The target was the Trp operon repressor homolog from Xylella fastidiosa.

Target sequence: MSREQAFEMLIKILCKTDSTDDMKLILECILTRSEMEDLIDRIRIYNELLNTNNSQREVASKLGVSITKITRGAANLQDNNIKDFLRKKISY

Starting binder sequence: MSRSIRELKGLLFILLALDVADNPEVRRAIRRAIDAFDRGSSDEDLEEALRALFRAVRRARRH

Predicted starting complex, target first:
């Protein structure tokens, strides 16, 4: 199986999964601990940037994540389409 | 967060894409995926937008 075929199979698996429990199991099986923590950190970063007035330095300190990740998140939120989408999805 | 698998897939794929959103192809694909969610596209149209997004992310990271 080529790398391209494996990539298309990964997309197919993710797109065809039709329950949140199955998606959770798939993610836990295919991501390393570090990759899962990075994904969780991205959600936590956007939640802080959207819902608090903390400085980027304060967010980095509070969450224990690098300032580089915070700066990237803040840059992405300069796009109002991305900002509005994330506000809708993360507001809980 | 919605318990709909449809919305979870959208959030997951867009979160993965935001790591490389400074790439113009990825940014366009993000906007297309968001538009598909906002206009209530069919499951098939949404899945196609998400597939295109994930392919754009892969191309942006390939070196």
């Amino acid at each position: 199986m080529s790398r391209e075929q494996a990539f298309e199979m990964l997309i197919k698996i993710l797109c065809k999964t039709d329950s949140t429990d199955d998606m959770k199991l798939i993610l836990e099986c295919i991501l390393t601990r570090s990759e899962m923590e990075d994904l969780i950190d991205r959600i936590r970063i956007y939640n802080e940037l959207l819902n608090t007035n903390n400085s980027q330095r304060e967010v980095a300190s509070k969450l224990g994540v690098s300032i580089t990740k915070i700066t990237r998140g803040a840059a992405n939120l300069q796009d109002n389409n991305i900002k509005d989408f994330l506000r809708k999805k993360i507001s809980y | 967060m919605s318990r709909s698998i449809r919305e979870l897939k959208g959030l997951l794929f867009i979160l993965l894409a935001l790591d490389v959103a400074d790439n113009p192809e990825v940014r366009r694909a993000i906007r297309r995926a968001i538009d598909a969610f906002d206009r209530g596209s069919s499951d098939e149209d949404l899945e196609e937008a998400l597939r295109a997004l994930f392919r754009a992310v892969r191309r942006a990271r390939r070196h």

Binding was never measured; all structures and outcomes described here were predicted by computer.

## Design 1: R51E

Arg51, in the binder's third helix, lay against target Ile11 and Cys15. Its replacement by glutamate was computed to be favorable, and the design became the template for further substitutions. Glu51 kept both contacts, while binder Arg55 settled against target Ile11. The charge reversal may have eased repulsion within this arginine-rich helix and helped position Arg55.

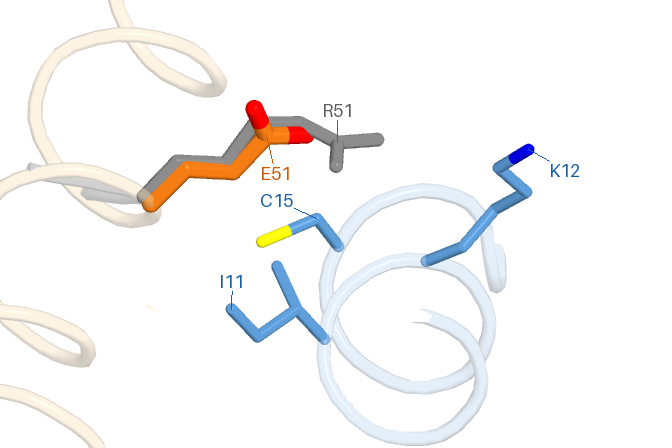
R51E, with the old side chain in gray, the new one in orange, and target Ile11, Lys12 and Cys15 in blue. These views use one predicted model apiece and draw its polar contacts as dashes; some don't hold up in repeat predictions, and the text doesn't count them.

## Design 2: I5M, R31H and F54M

Each binder helix received a substitution. Ile5 had touched target Asp18, Ser19, Thr20 and Met23; Arg31 had formed a salt bridge with target Asp79; and Phe54 had covered target Phe7, Leu10, Ile11 and Leu14. The combination was computed to be favorable and became the template.

Met5 retained the isoleucine's partners, His31 hydrogen-bonded to target Asp79 and rested against Asn81, and Met54 kept only target Ile11. Binder Leu16 also reached target Leu39. Histidine's fit against the polar patch may have helped, but no single substitution could be credited.

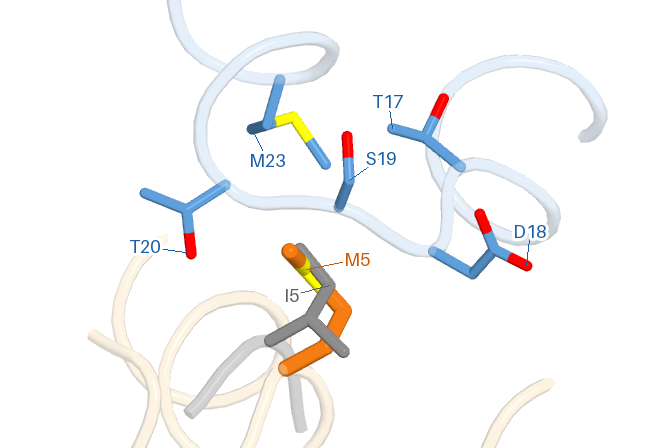
I5M beside target Thr17, Asp18, Ser19, Thr20 and Met23.

## Design 3: S2K and R62S

Binder Ser2 had no lasting contact with the target, whereas Arg62 paired with target Glu4. Changing them to lysine and serine was computed to be neutral, so the template stood. Lys2 only grazed target Asp18, and Ser62 gave up the salt bridge. That ion pair, at the end of a helix, may have contributed little because water competes well for exposed charges.

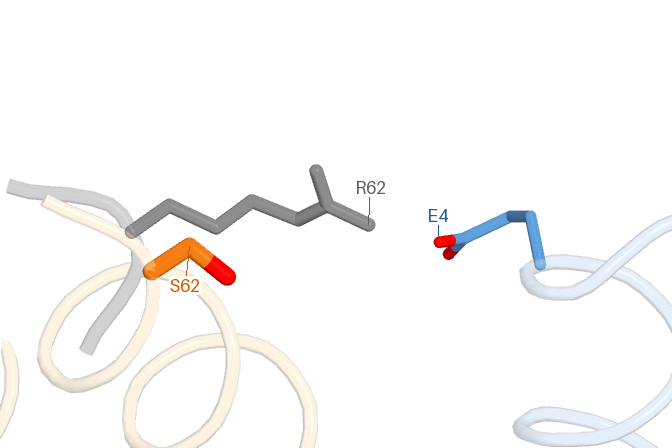
R62S with target Glu4.

## Design 4: K9H

Lys9, in the binder's first helix, hydrogen-bonded to the backbone of target Cys15 and Thr17 and leaned on Cys15 and Met23. Histidine here was computed to make little difference and was not adopted. It preserved both backbone bonds and added one to target Leu14, but lost Met23. Either side chain apparently could supply a donor to this stretch of backbone.

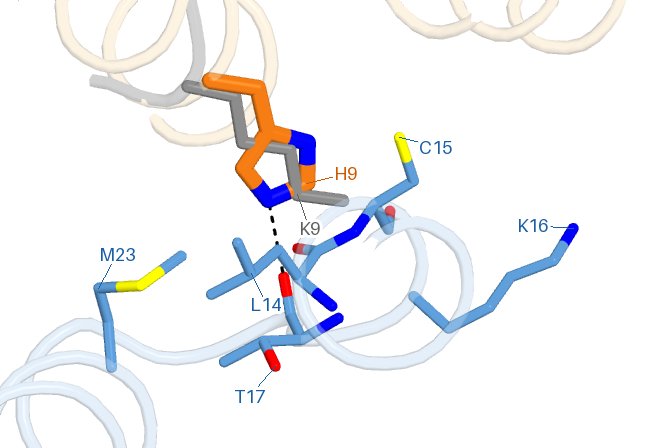
K9H among target Leu14, Cys15, Lys16, Thr17 and Met23.

## Design 5: G10H and L11W

Two neighbors in the binder's first helix were enlarged. Gly10 had only brushed target Phe85, and Leu11 had lightly touched target Phe85, Leu86, Lys89 and Ile90. The result was computed to be strongly unfavorable, and the template was kept.

His10 met target Phe85, and Trp11 pressed against target Ile43, Phe85, Leu86 and Lys89. However, binder Glu7 lost its salt bridge to target Lys89, and binder Leu15 left target Tyr46. One or both rings probably crowded the helix at its seat on the target.

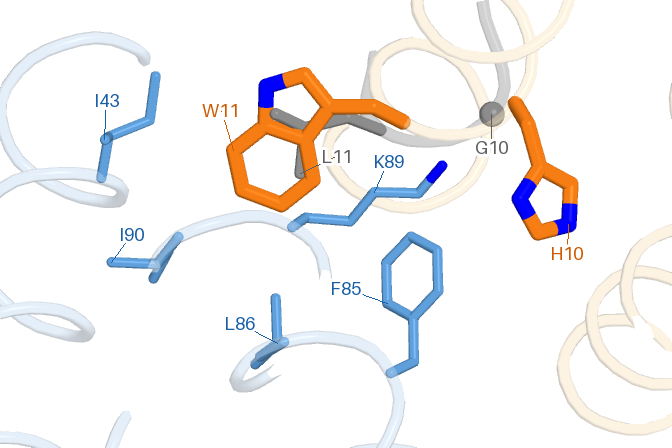
L11W and G10H with target Ile43, Phe85, Leu86, Lys89 and Ile90.

## Design 6: L8H and R58I

Binder Leu8 rested on target Met23, while Arg58, in the third helix, paired with target Glu4 and lay along Phe7. Substituting histidine and isoleucine was computed to be unfavorable, and neither was retained. His8 found no stable partner; Ile58 kept target Phe7 but could not form the salt bridge. The loss of nonpolar packing, of charge pairing, or of both could account for the result.

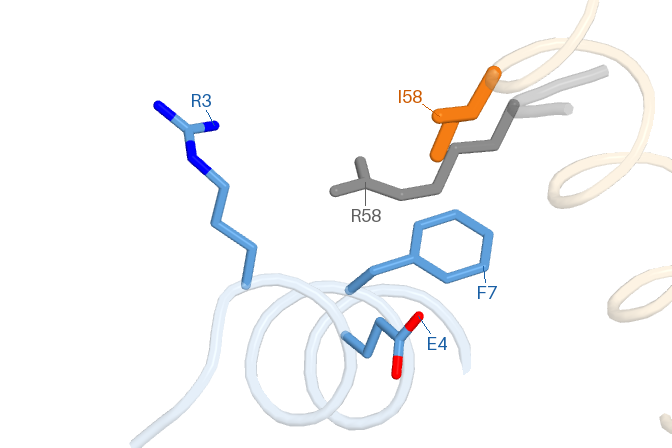
R58I near target Arg3, Glu4 and Phe7.

## Design 7: M54L and R62Q

In the binder's third helix, Met54 touched target Ile11 and Arg62 bridged to target Glu4. Leucine and glutamine in their place were computed to be about neutral, leaving the template unchanged. Leu54 took over the Ile11 contact, as expected of a similarly sized nonpolar residue. Gln62 made no persistent contact, again suggesting that this terminal salt bridge was dispensable.

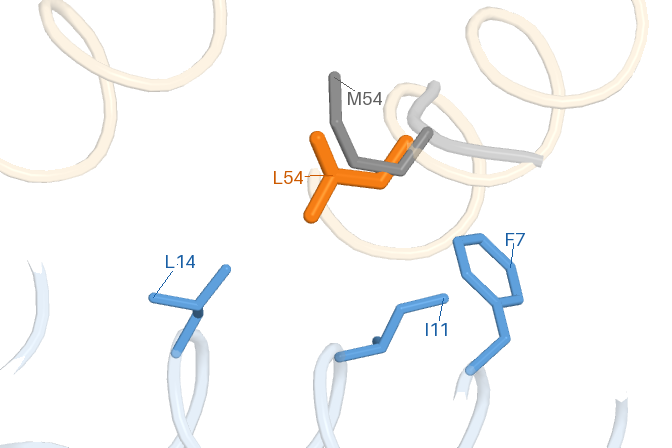
M54L with target Phe7, Ile11 and Leu14.

## Design 8: A21Q

Ala21, in the loop after the binder's first helix, made only glancing contact with target Asn76. Extending it to glutamine was computed to be unfavorable, so alanine stayed. Gln21 hydrogen-bonded to target Asn76 and touched Ile82, but binder Ile34 lost target Ile82, and binder Leu16 lost target Leu39. The added hydrogen bond seemingly did not repay the disturbance to existing hydrophobic packing.

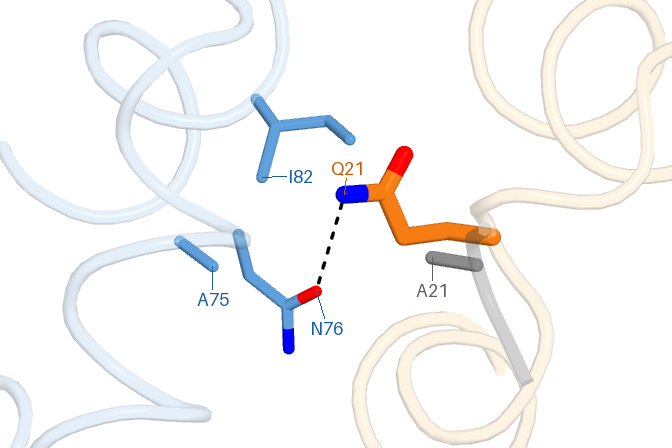
A21Q beside target Ala75, Asn76 and Ile82.

## Design 9: G10V and R58W

Valine replaced binder Gly10, which skimmed target Phe85, and tryptophan replaced binder Arg58, the partner of target Glu4 and Phe7. The net effect was computed to be negligible, and the template remained. Val10 packed against Phe85, while Trp58 lost the salt bridge and scarcely reached target Arg3 and Phe7. A gain at one site may have offset a loss at the other, although the design did not separate them.

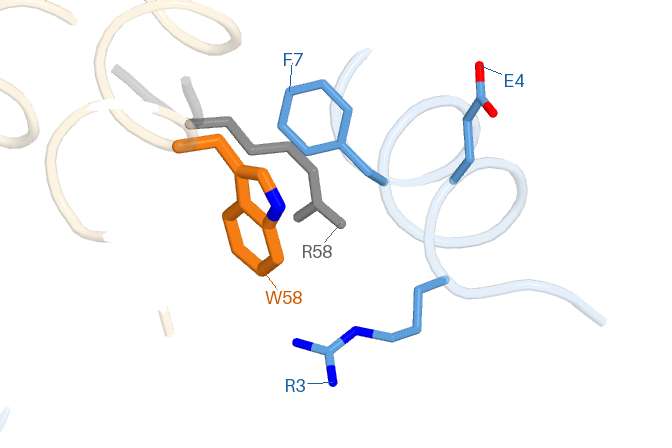
R58W near target Arg3, Glu4 and Phe7.

## Design 10: I34Y

Ile34, in the binder's second helix, nestled against target Asn81, Ile82 and Phe85. Tyrosine at this position was computed to be highly unfavorable and was discarded. It gained a hydrogen bond to target Asp84 but lost Ile82. Farther away, binder Glu7 lost its salt bridge to target Lys89, and binder Leu15 parted from target Tyr46. The site probably suited a compact aliphatic group, with the longer ring shifting the binder.

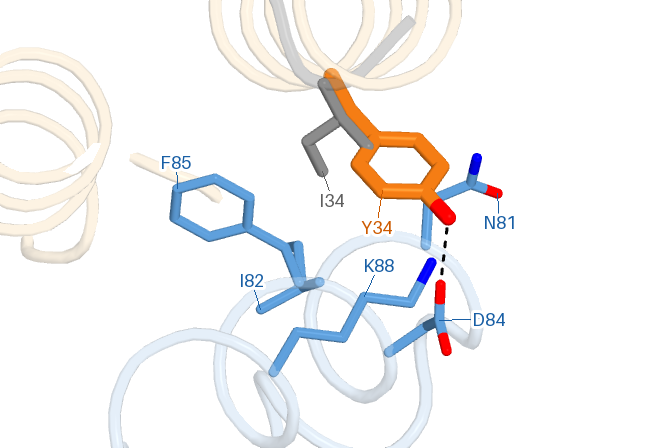
I34Y among target Asn81, Ile82, Asp84, Phe85 and Lys88.

## Design 11: D22G and R58Y

Binder Asp22, a loop residue with no regular target partner, became glycine, and Arg58, which engaged target Glu4 and Phe7, became tyrosine. This pair was computed to be probably unfavorable and was not carried forward. Gly22 stayed out of contact, and Tyr58 retained Phe7 without the salt bridge. Any penalty might have come from the missing charge or from a more flexible loop.

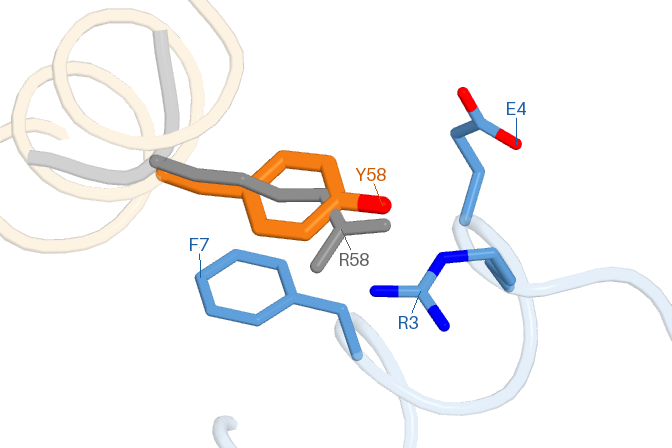
R58Y with target Arg3, Glu4 and Phe7.

## Design 12: G10K and I34W

Binder Gly10 lay at the edge of target Phe85, and binder Ile34 contacted that same ring along with target Asn81 and Ile82. Introducing lysine and tryptophan was computed to be markedly unfavorable, and the template stood. The binder could no longer be placed reliably on the target, so no new contacts could be assigned. Excess bulk around Phe85 was a plausible cause, in line with designs 5 and 10.

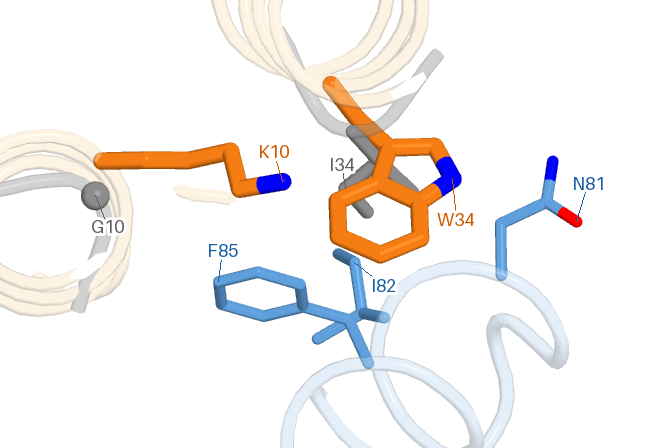
I34W and G10K with target Asn81, Ile82 and Phe85.

## Design 13: S4E and E47T

Ser4, in the binder's first helix, had no sustained target contact; Glu47, in the third, formed a salt bridge with target Lys16. Their replacement by glutamate and threonine was computed to be slightly favorable, giving a new template. The binder's new Glu4 remained unengaged, while Thr47 traded the ion pair for packing against target Cys15. The small gain could have reflected that packing or the stabilizing effect of a negative charge near the start of a helix.

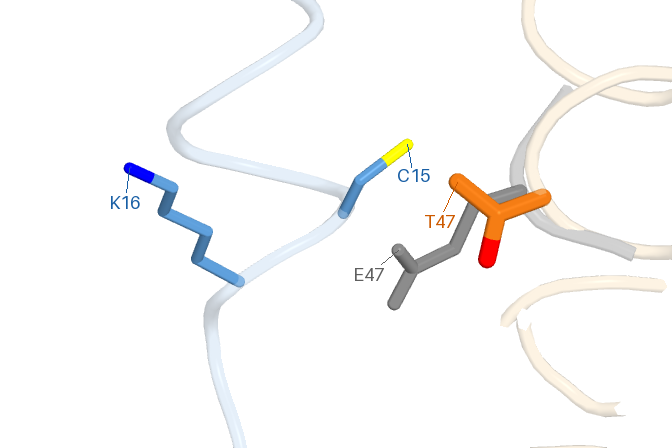
E47T beside target Cys15 and Lys16.

## Design 14: G10V and S42P

Binder Gly10, still in marginal contact with target Phe85, became valine, and Ser42, a binder loop residue without a stable target contact, became proline. Together they were computed to be favorable, and both entered the template.

Val10 and binder Leu11 now lay against Phe85, although binder Leu15 lost target Tyr46 and binder Leu18 lost target Ile82 and Leu86. Pro42 gained no partner. Valine may have filled a small hydrophobic gap, and proline may have stiffened the loop. Since valine had also appeared in the neutral design 9, its own share remained uncertain.

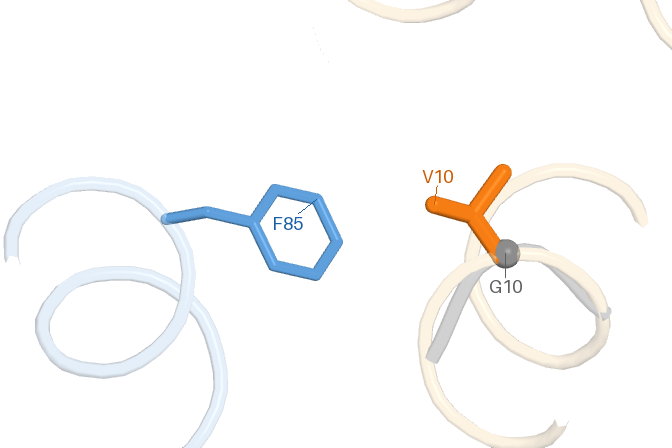
G10V with target Phe85.

## Design 15: I14T and D22G

Ile14, in the binder's first helix, rested on target Phe85, while binder Asp22 remained without a partner. With threonine and glycine in these positions, the design was computed to be neither favorable nor unfavorable, and it was set aside. The smaller, more polar Thr14 hardly reached Phe85, and Gly22 made no lasting contact. Binder Leu18 regained target Ile82, which may have compensated for the thinner packing.

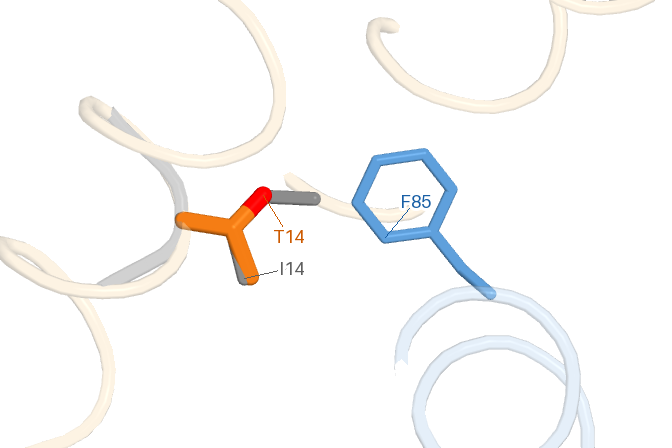
I14T with target Phe85.

## Design 16: F37Y

Phe37, in the binder's second helix, lay across target Phe85 and Lys89. Adding a hydroxyl to make tyrosine was computed to be essentially neutral, and the template kept phenylalanine. Tyr37 preserved both contacts and hydrogen-bonded to Lys89. The shared ring probably did the useful work, with the new bond merely replacing one to water.

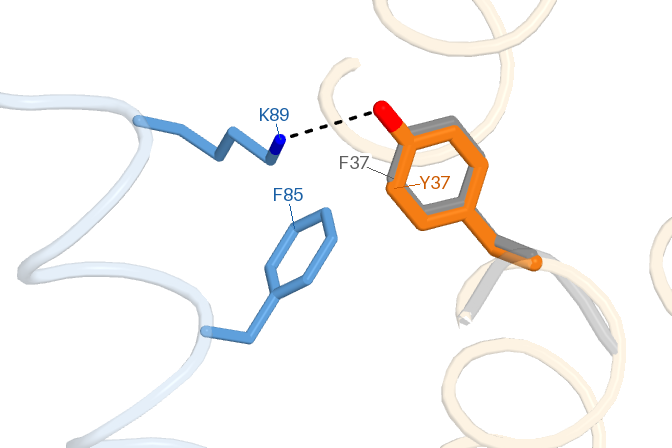
F37Y beside target Phe85 and Lys89.

## The final design

Design 14 was the best overall and was computed to be far more favorable than the starting binder. It carried S4E, I5M, G10V, R31H, S42P, E47T, R51E and F54M, and its interface was predicted with confidence.

Final binder sequence: MSREMRELKVLLFILLALDVADNPEVRRAIHRAIDAFDRGSPDEDLTEALEALMRAVRRARRH

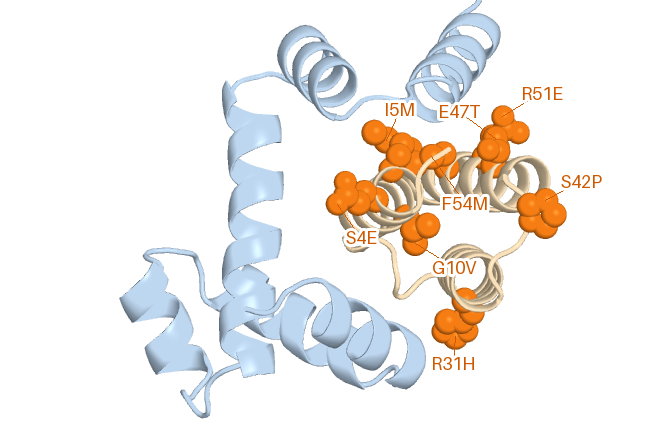
The final complex, with the target in pale blue, the binder in pale orange, and side chains that differ from the start as orange spheres.

## What the predictions favored

The predictions favored a largely nonpolar first helix. Binder Leu12, Phe13, Leu15, Leu16 and Leu18 covered target Leu27, Leu14, Ile43, Leu39 and Tyr46, respectively, although these positions were never varied. Alongside them, a hydrogen-bond donor at binder position 9, lysine or histidine, engaged the target backbone, and binder Glu7 paired with target Lys89.

Around target Phe85, the preferred binder had moderate aliphatic side chains at positions 10, 11 and 34 and an aromatic ring at 37, while position 14 tolerated threonine. Binder His31 met target Asp79 and Asn81. On the binder's third helix, glutamate was preferred to arginine at 51, methionine or leucine served at 54, and Arg58 appeared more worth keeping than Arg62 as a partner for target Glu4.

The predictions argued most strongly against large side chains near target Phe85: tyrosine at binder position 34, and the bulky pairs at 10 and 11 or at 10 and 34. They also disfavored glutamine at 21 and the joint loss of Leu8 and Arg58. An extra hydrogen bond from a single substitution brought no predicted gain in binding, and where it displaced packing on target Ile82, the design fared worse.